# Fitting a helical minibinder to a fimbrial usher

How does a small protein cover a surface that is both greasy and charged? The target here is a putative fimbrial biogenesis outer membrane usher protein from Enterobacterales, possibly just one domain of it. Its site mixes hydrophobic side chains with several aspartates, so a binder has to bury the former without stripping the latter of water and leaving them unpaired.

The target sequence: MALVSAPDASGVRLTSGNGVTDWQGFAVAPYLSDYTSNNIGLDPSTLPDNVDLPKTNVEVYPTKGAVVKADFATRIGYQVLMTLTRVGGMGVVPFGATVSLLNNKERDDATSIVGDNGQVYMAGLPVKGELSVVWGKGVDKQCRVNFNLNGLKPTAQMPVIQLNGDCR

The starting minibinder, 63 residues long: DEREYRETIRLLDRLEKKYPSLRKAIRIIRRLWRRYGRSKNPILRKFLGDLMDFLEKEIKKEQ

Structure prediction before any mutation:
């Protein structure tokens, strides 16, 4: 059998059998063939919305009666599609504005560009924080967005949290 | 599609050299494409496409 480890990937279904990872991301895959390669997979459609799984399959090669480990790397961070509206009836943030997470400890994926209709996609966001939005020089071509994802729940159909952000 | 991903990255590299005034925007767009350009999520696909449309519009202003 194999001990499956996918840190923080709770409730994830194995692609074979009825195994599901527990709250820490552990599960058991009981029916392996000894002395051959066994492919152990996790169903990515069952991943928590704040968890990314770079590899969905791991090969293990058990000897007779052995317990082997199937280790899956995981990445934690919220995916957000935010619609940014300037306060004071100024409309949406302009297409092409640069958005950055303030107080980011050098996470590259915390920078993005505003697309159509003031929408910006960001990944790797903490549950709450502040964004800096800039589309030109001067204080009149920039603003800040405070966000709090507490109480917002992505779904299996929409694993990206969608919300409106007031850019002040 | 892996072919689309590789072609887009190569295009962004060429555009960065050709359009210095857009370099900052191109670098951010390329970073997003490197991280998510292989994603099958339709929301991400549309967003990445929007960024390429933005870049095309800005390039036309340079001509």
């Amino acid at each position: 059998m194999a001990l499956v480890s996918a840190p923080d990937a709770s409730g994830v279904r194995l692609t074979s059998g009825n195994g599901v990872t527990d709250w820490q991301g552990f599960a058991v895959a009981p029916y392996l063939s000894d002395y051959t390669s066994n492919n152990i997979g996790l169903d990515p459609s069952t991943l928590p919305d704040n968890v990314d799984l770079p590899k969905t399959n791991v090969e293990v090669y058990p000897t007779k009666g052995a317990v082997v480990k199937a280790d899956f790397a995981t990445r934690i961070g919220y995916q957000v599609l935010m619609t940014l509206t300037r306060v004071g009836g100024m409309g949406v943030v302009p297409f092409g504005a640069t958005v950055s997470l303030l107080n980011n400890k050098e996470r590259d994926d915390a920078t993005s560009i505003v697309g159509d209709n003031g929408q910006v996609y960001m990944a790797g966001l903490p549950v709450k924080g502040e964004l800096s939005v800039v589309w030109g020089k001067g204080v009149d071509k920039q603003c800040r967005v405070n966000f709090n994802l507490n109480g917002l729940k992505p779904t299996a159909q929409m694993p990206v949290i969608q919300l409106n952000g007031d850019c002040r | 599609d892996e072919r689309e991903y590789r072609e887009t990255i190569r295009l962004l590299d060429r555009l960065e050299k050709k359009y210095p005034s857009l370099r900052k925007a191109i670098r951010i767009i390329r970073r997003l494409w490197r991280r998510y350009g292989r994603s099958k999520n339709p929301i991400l696909r549309k967003f990445l496409g929007d960024l390429m449309d933005f870049l095309e519009k800005e390039i036309k202003k340079e001509q």

Every structure and binding outcome below comes from a predictive model, not from measurement. Each variant makes one swap in the baseline, the best design so far.

## The loop and the second helix

S39K replaces a serine in a binder loop that has no lasting contact with the target. The swap is predicted to stabilize the complex, and it joins the baseline. Lys39 hydrogen-bonds to the backbone of the target's Ser45, and the binder shifts: its Arg31 and Arg35 gain salt bridges to the target's Asp109 and Asp52, respectively, and Arg35 also rests against the target's Gln79. Longer reach probably helps, though the benefit may come partly from the new placement.

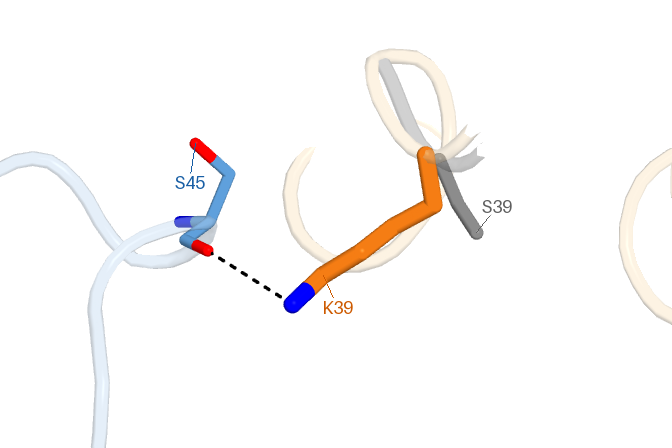
S39K beside the target's Ser45, with the old binder laid onto the new pose, the old side chain gray, the new one orange and target residues blue. Throughout, dashed lines are the polar contacts of just the one model drawn; the text goes by what most predictions agree on, which may be fewer bonds.

The binder's Arg31 pairs with the target's Asp52 and Asp109, while lying near the like charge of the target's Arg75. With R31L, predicted affinity is lower. The binder can no longer be placed reliably, which suggests that the salt bridges outweigh any repulsion.

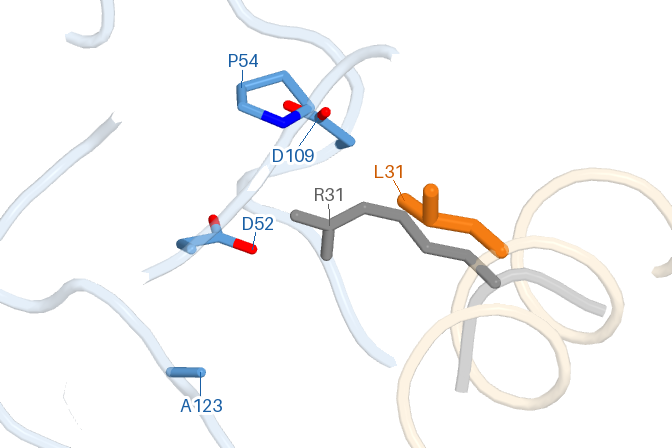
R31L with the target's Asp52, Pro54, Asp109 and Ala123.

## Along the third helix

D50F removes a binder aspartate that touches the target's Phe95 and Asp116 and hydrogen-bonds to the latter's backbone, bringing two negative charges together. This is predicted to diminish binding. No dependable bound arrangement emerges, possibly because the phenyl ring cannot supply that hydrogen bond.

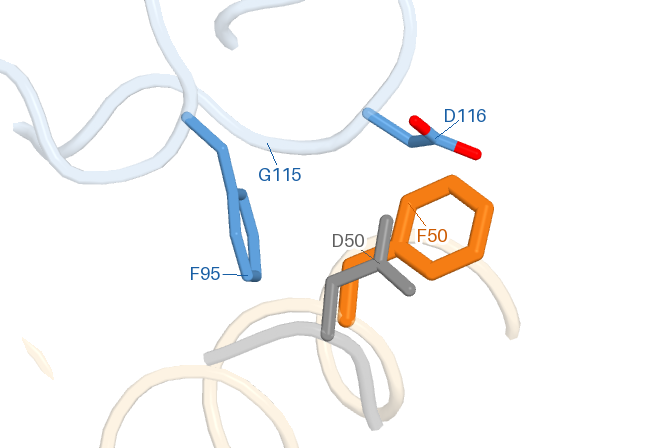
D50F with the target's Phe95, Gly115 and Asp116.

A turn further along, the binder's Phe54 lies against the target's Phe95, Gly96 and Ile113. Enlarging its ring with F54W is predicted to destabilize the complex. The binder's position becomes uncertain; the indole may be too big for this patch.

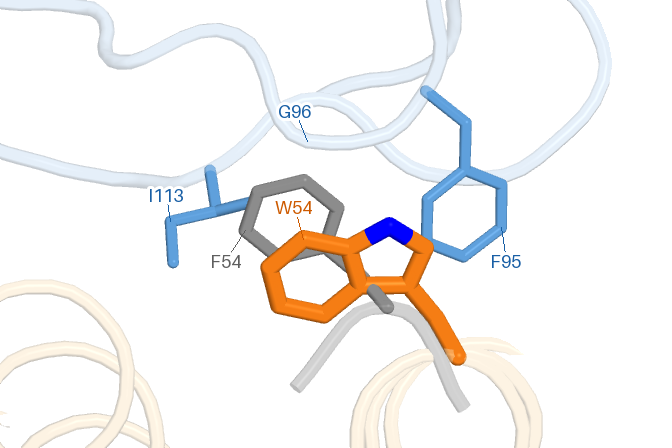
F54W with the target's Phe95, Gly96 and Ile113.

K46V trades away a binder lysine that forms a salt bridge with the target's Asp116. Predicted affinity drops. Valine finds no regular partner, and although the binder's Arg38 gains a hydrogen bond to the target's Ser45, the bridges from binder Arg31 to target Asp109 and from binder Arg35 to target Asp52 disappear. Losing the lysine's charge pair plausibly loosens the wider interface.

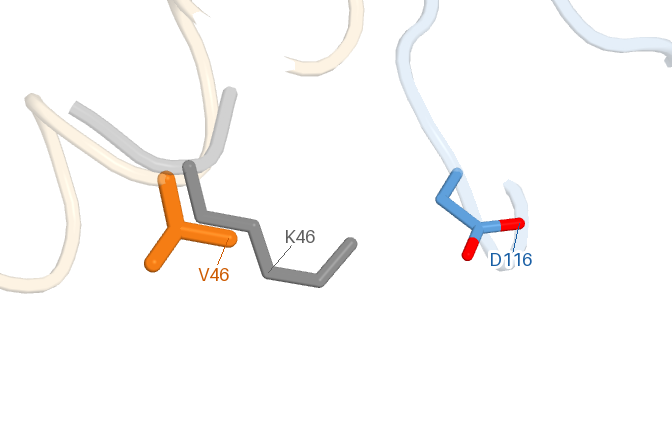
K46V with the target's Asp116.

D50Y returns to the binder aspartate that contacts the target's Phe95 and bonds to the backbone of its Asp116, this time with a ring bearing a hydroxyl. Predicted affinity is lower than the baseline's, and there is no trustworthy pose to inspect. Both aromatic results suggest that a short hydrogen-bond acceptor suits this spot despite the neighboring acid.

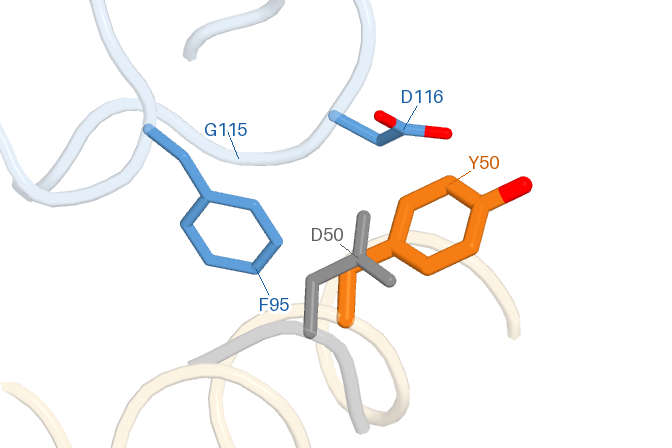
D50Y with the target's Phe95, Gly115 and Asp116.

The binder's Leu44 leans on the target's Tyr121. L44S, which makes it small and polar, is predicted to diminish binding. The model settles on no convincing placement, perhaps because serine offers the tyrosine so little hydrophobic surface.

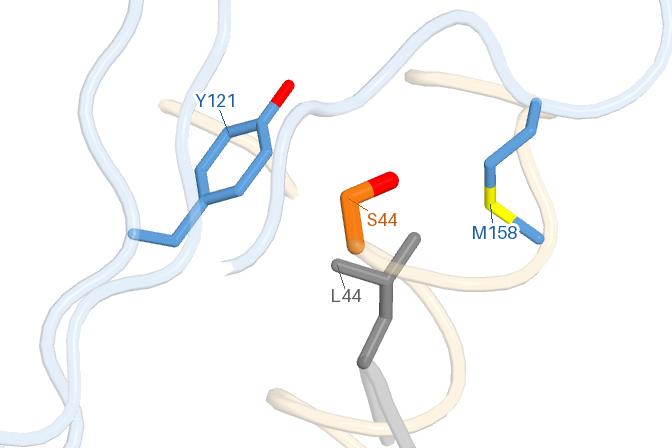
L44S with the target's Tyr121 and Met158.

L44W puts a much larger side chain at the same contact with the target's Tyr121. The swap is predicted to destabilize the complex. Tryptophan keeps that contact and reaches the target's Val160, but the binder's Arg31 loses target Asp109, and the binder's Arg35 and Tyr36 both leave target Gln79. Leucine seems large enough to cover the tyrosine without disturbing the neighboring helix.

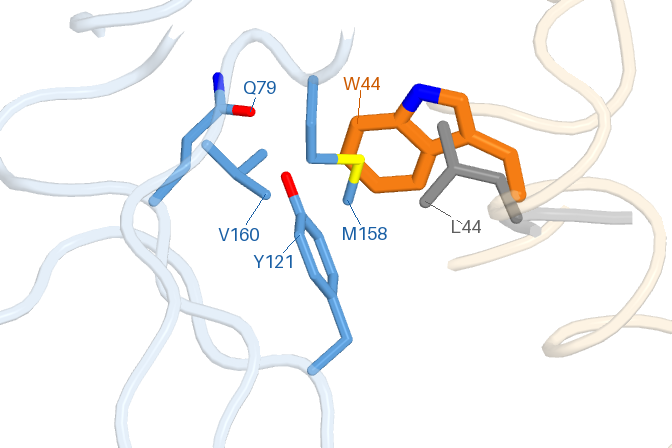
L44W with the target's Gln79, Tyr121, Met158 and Val160.

The binder's Leu51 meets the target's Ile113, and L51M exchanges it for an unbranched chain. This is predicted to boost binding greatly, and the variant becomes the baseline. Met51 touches the same isoleucine, while the binder's Tyr36 moves from the target's Gln79 to its Val160. Flexible methionine may fit more snugly, but the contacts alone do not explain so large a gain.

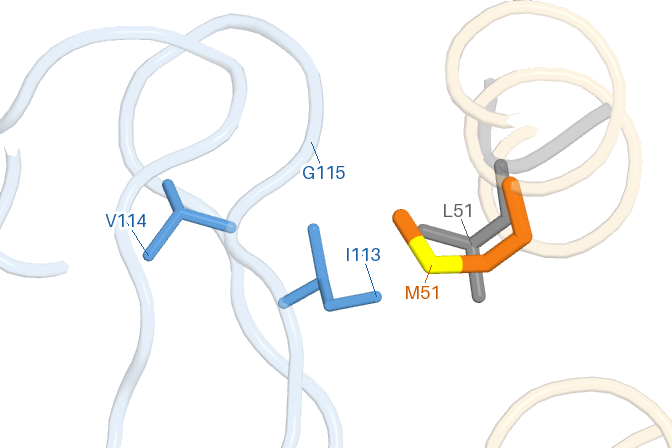
L51M with the target's Ile113, Val114 and Gly115.

## The rim and the aromatic patch

K24L alters a binder lysine with no persistent partner on the target. Predicted affinity is far lower. Leucine has no such partner either, yet the binder's Arg35, Tyr36 and Lys39 lose their respective contacts with the target's Gln79, Val160 and Ser45. Nothing local accounts for this, although losing positive charge near an acidic surface could contribute.

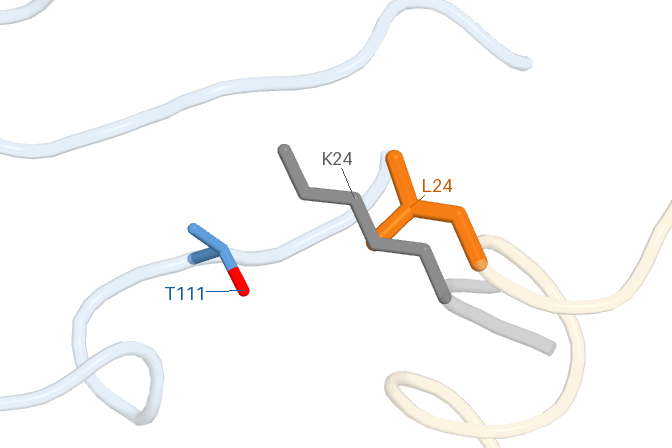
K24L with the target's Thr111.

F54V shrinks the binder side chain that covers the target's Phe95, Gly96 and Ile113. It is predicted to destabilize the complex severely. The binder moves, and Val54 ends up against the target's Asp116. The binder's Ile28 and Ile29 now touch target Phe95, with Ile28 leaving target Thr111 and Ser112, and binder Arg31 loses its bridge to target Asp109. Given the tryptophan result, phenylalanine appears to be the size that holds the helices in register.

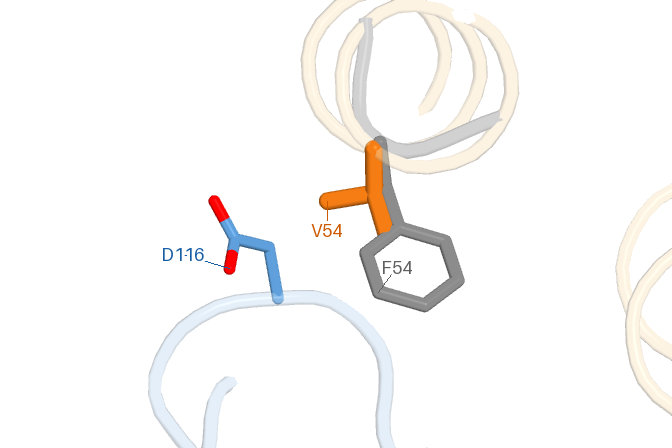
F54V with the target's Asp116, the old binder laid onto the new pose.

## Charges facing the aspartates

R31M replaces the binder arginine that bridges the target's Asp52 and Asp109 with a long, neutral chain. Predicted affinity falls sharply. In a shifted pose, Met31 lies against the target's Asp108 and Asp109, and the binder's Lys39 loses its hydrogen bond to target Ser45, among other losses. Taken with the leucine result, this suggests that hydrophobic contact cannot replace the charged group here.

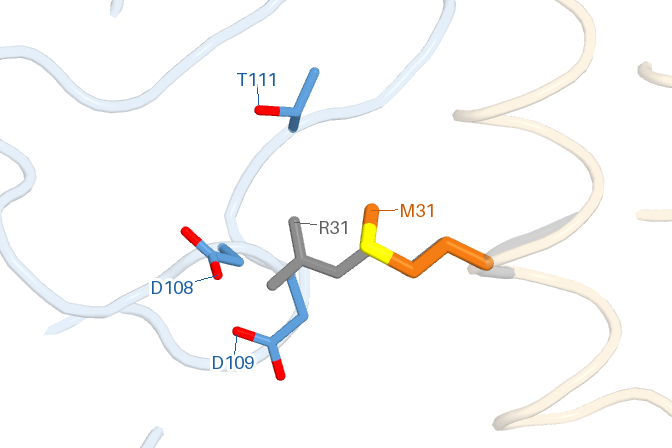
R31M with the target's Asp108, Asp109 and Thr111, the old binder laid onto the new pose.

In this baseline, the binder's Arg35 rests on the target's Gln79. R35Q is predicted to diminish binding substantially. Glutamine only grazes the target's Asp52, Gln79 and Ala123, and the binder's Tyr36 and Lys39 lose their links to target Val160 and Ser45. Arginine's reach, its charge or both probably matter.

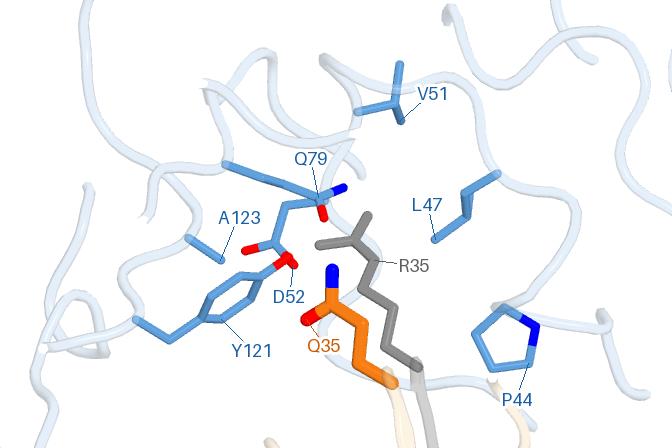
R35Q with the target's Pro44, Leu47, Val51, Asp52, Gln79, Tyr121 and Ala123.

K46R keeps the positive charge of the binder lysine paired with the target's Asp116. Predicted affinity is lower. Like valine before it, arginine makes no sustained contact, so the pairing seems to depend on lysine's shape as well as its charge.

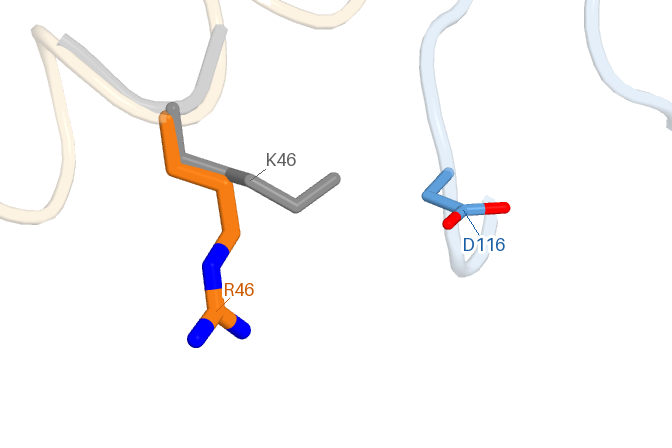
K46R with the target's Asp116.

## Where the second helix meets the loop

The binder's Tyr36 hydrogen-bonds to the target's Tyr121 and presses against both that ring and the target's Val160. Y36N is predicted to stabilize the complex and is carried into the baseline. Asn36 still touches the target tyrosine, and binder Arg31 adds close contact with target Asp109, though binder Lys39 gives up its hydrogen bond to target Ser45. A smaller residue may let the helix settle more comfortably.

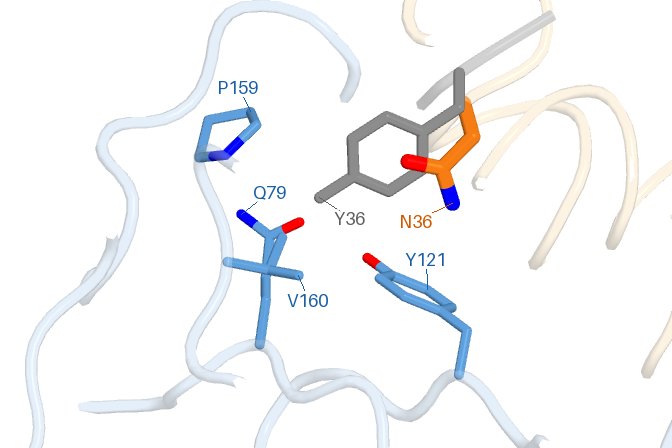
Y36N with the target's Gln79, Tyr121, Pro159 and Val160.

K39Q neutralizes the binder lysine, which now simply rests against the target's Ser45. Predicted affinity is about the same, so the baseline keeps lysine. Glutamine preserves the contact; among the changes elsewhere, binder Asn36 gains a hydrogen bond to target Tyr121 and binder Arg38 loses a salt bridge to target Asp43. In this setting, reach may count for more than charge at position 39.

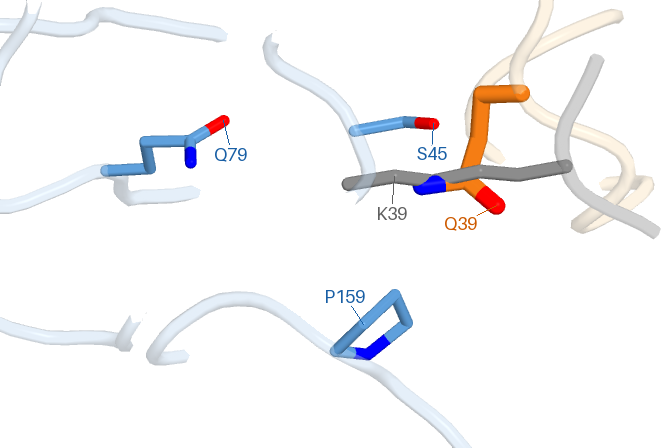
K39Q with the target's Ser45, Gln79 and Pro159.

N36V puts a small hydrophobic residue where the binder's asparagine meets the target's Tyr121. Predicted binding is essentially unchanged, and asparagine stays. Valine touches the same ring, while the binder's Lys39 regains its bond to the backbone of target Ser45. Compact size, more than polarity, looks like the useful property at position 36.

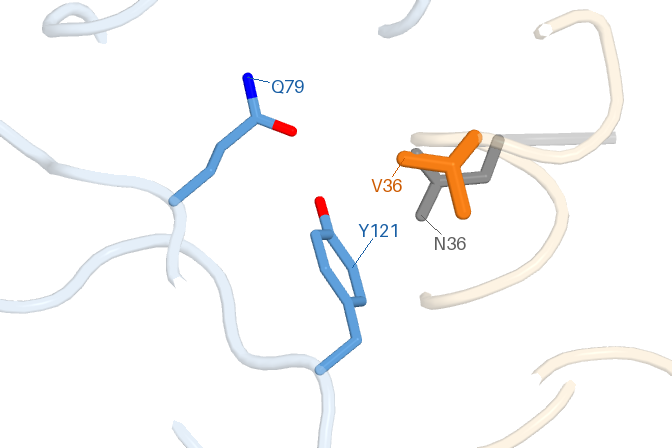
N36V with the target's Gln79 and Tyr121.

## The whole interface

The best design is S39K+L51M+Y36N, with far higher predicted affinity than the start and a confidently modelled interface.

Its sequence: DEREYRETIRLLDRLEKKYPSLRKAIRIIRRLWRRNGRKKNPILRKFLGDMMDFLEKEIKKEQ

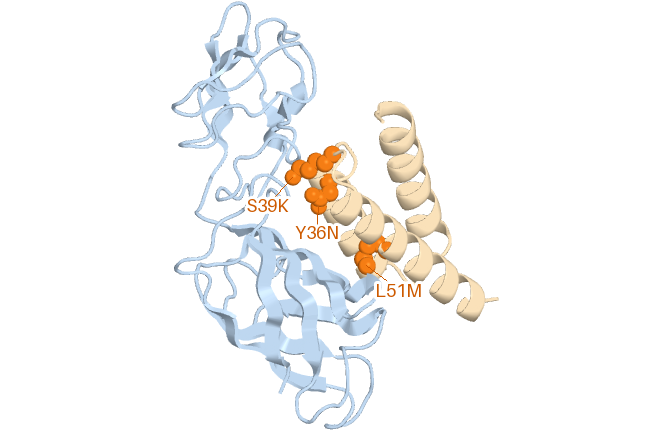
The final complex, with the target pale blue, the binder pale orange and the side chains of S39K+L51M+Y36N as orange spheres.

The predictions favor a closely fitted hydrophobic center. The binder's Ile28, Ile29, Met51 and Phe54 gather around the target's Ile113, while the binder's Leu32, Leu44 and Phe47 cover the target's Tyr121. Of these positions, only three were varied: methionine is preferred to leucine at 51, and leucine at 44 and phenylalanine at 54 each outrank a larger and a smaller replacement. Nearby, binder position 36 does best with a compact side chain, and 39 with a long polar one.

Around that center, the predictions favor specific partners for the target's aspartates: arginines at binder positions 31 and 35, lysine at 46, and an aspartate at 50 that can hydrogen-bond to the target's backbone. They argue against aromatic rings at 50, neutral replacements at 31, 35 or 46, and even arginine at 46. They also favor keeping the binder's Lys24, a reminder that a residue without a lasting contact is not necessarily free to change.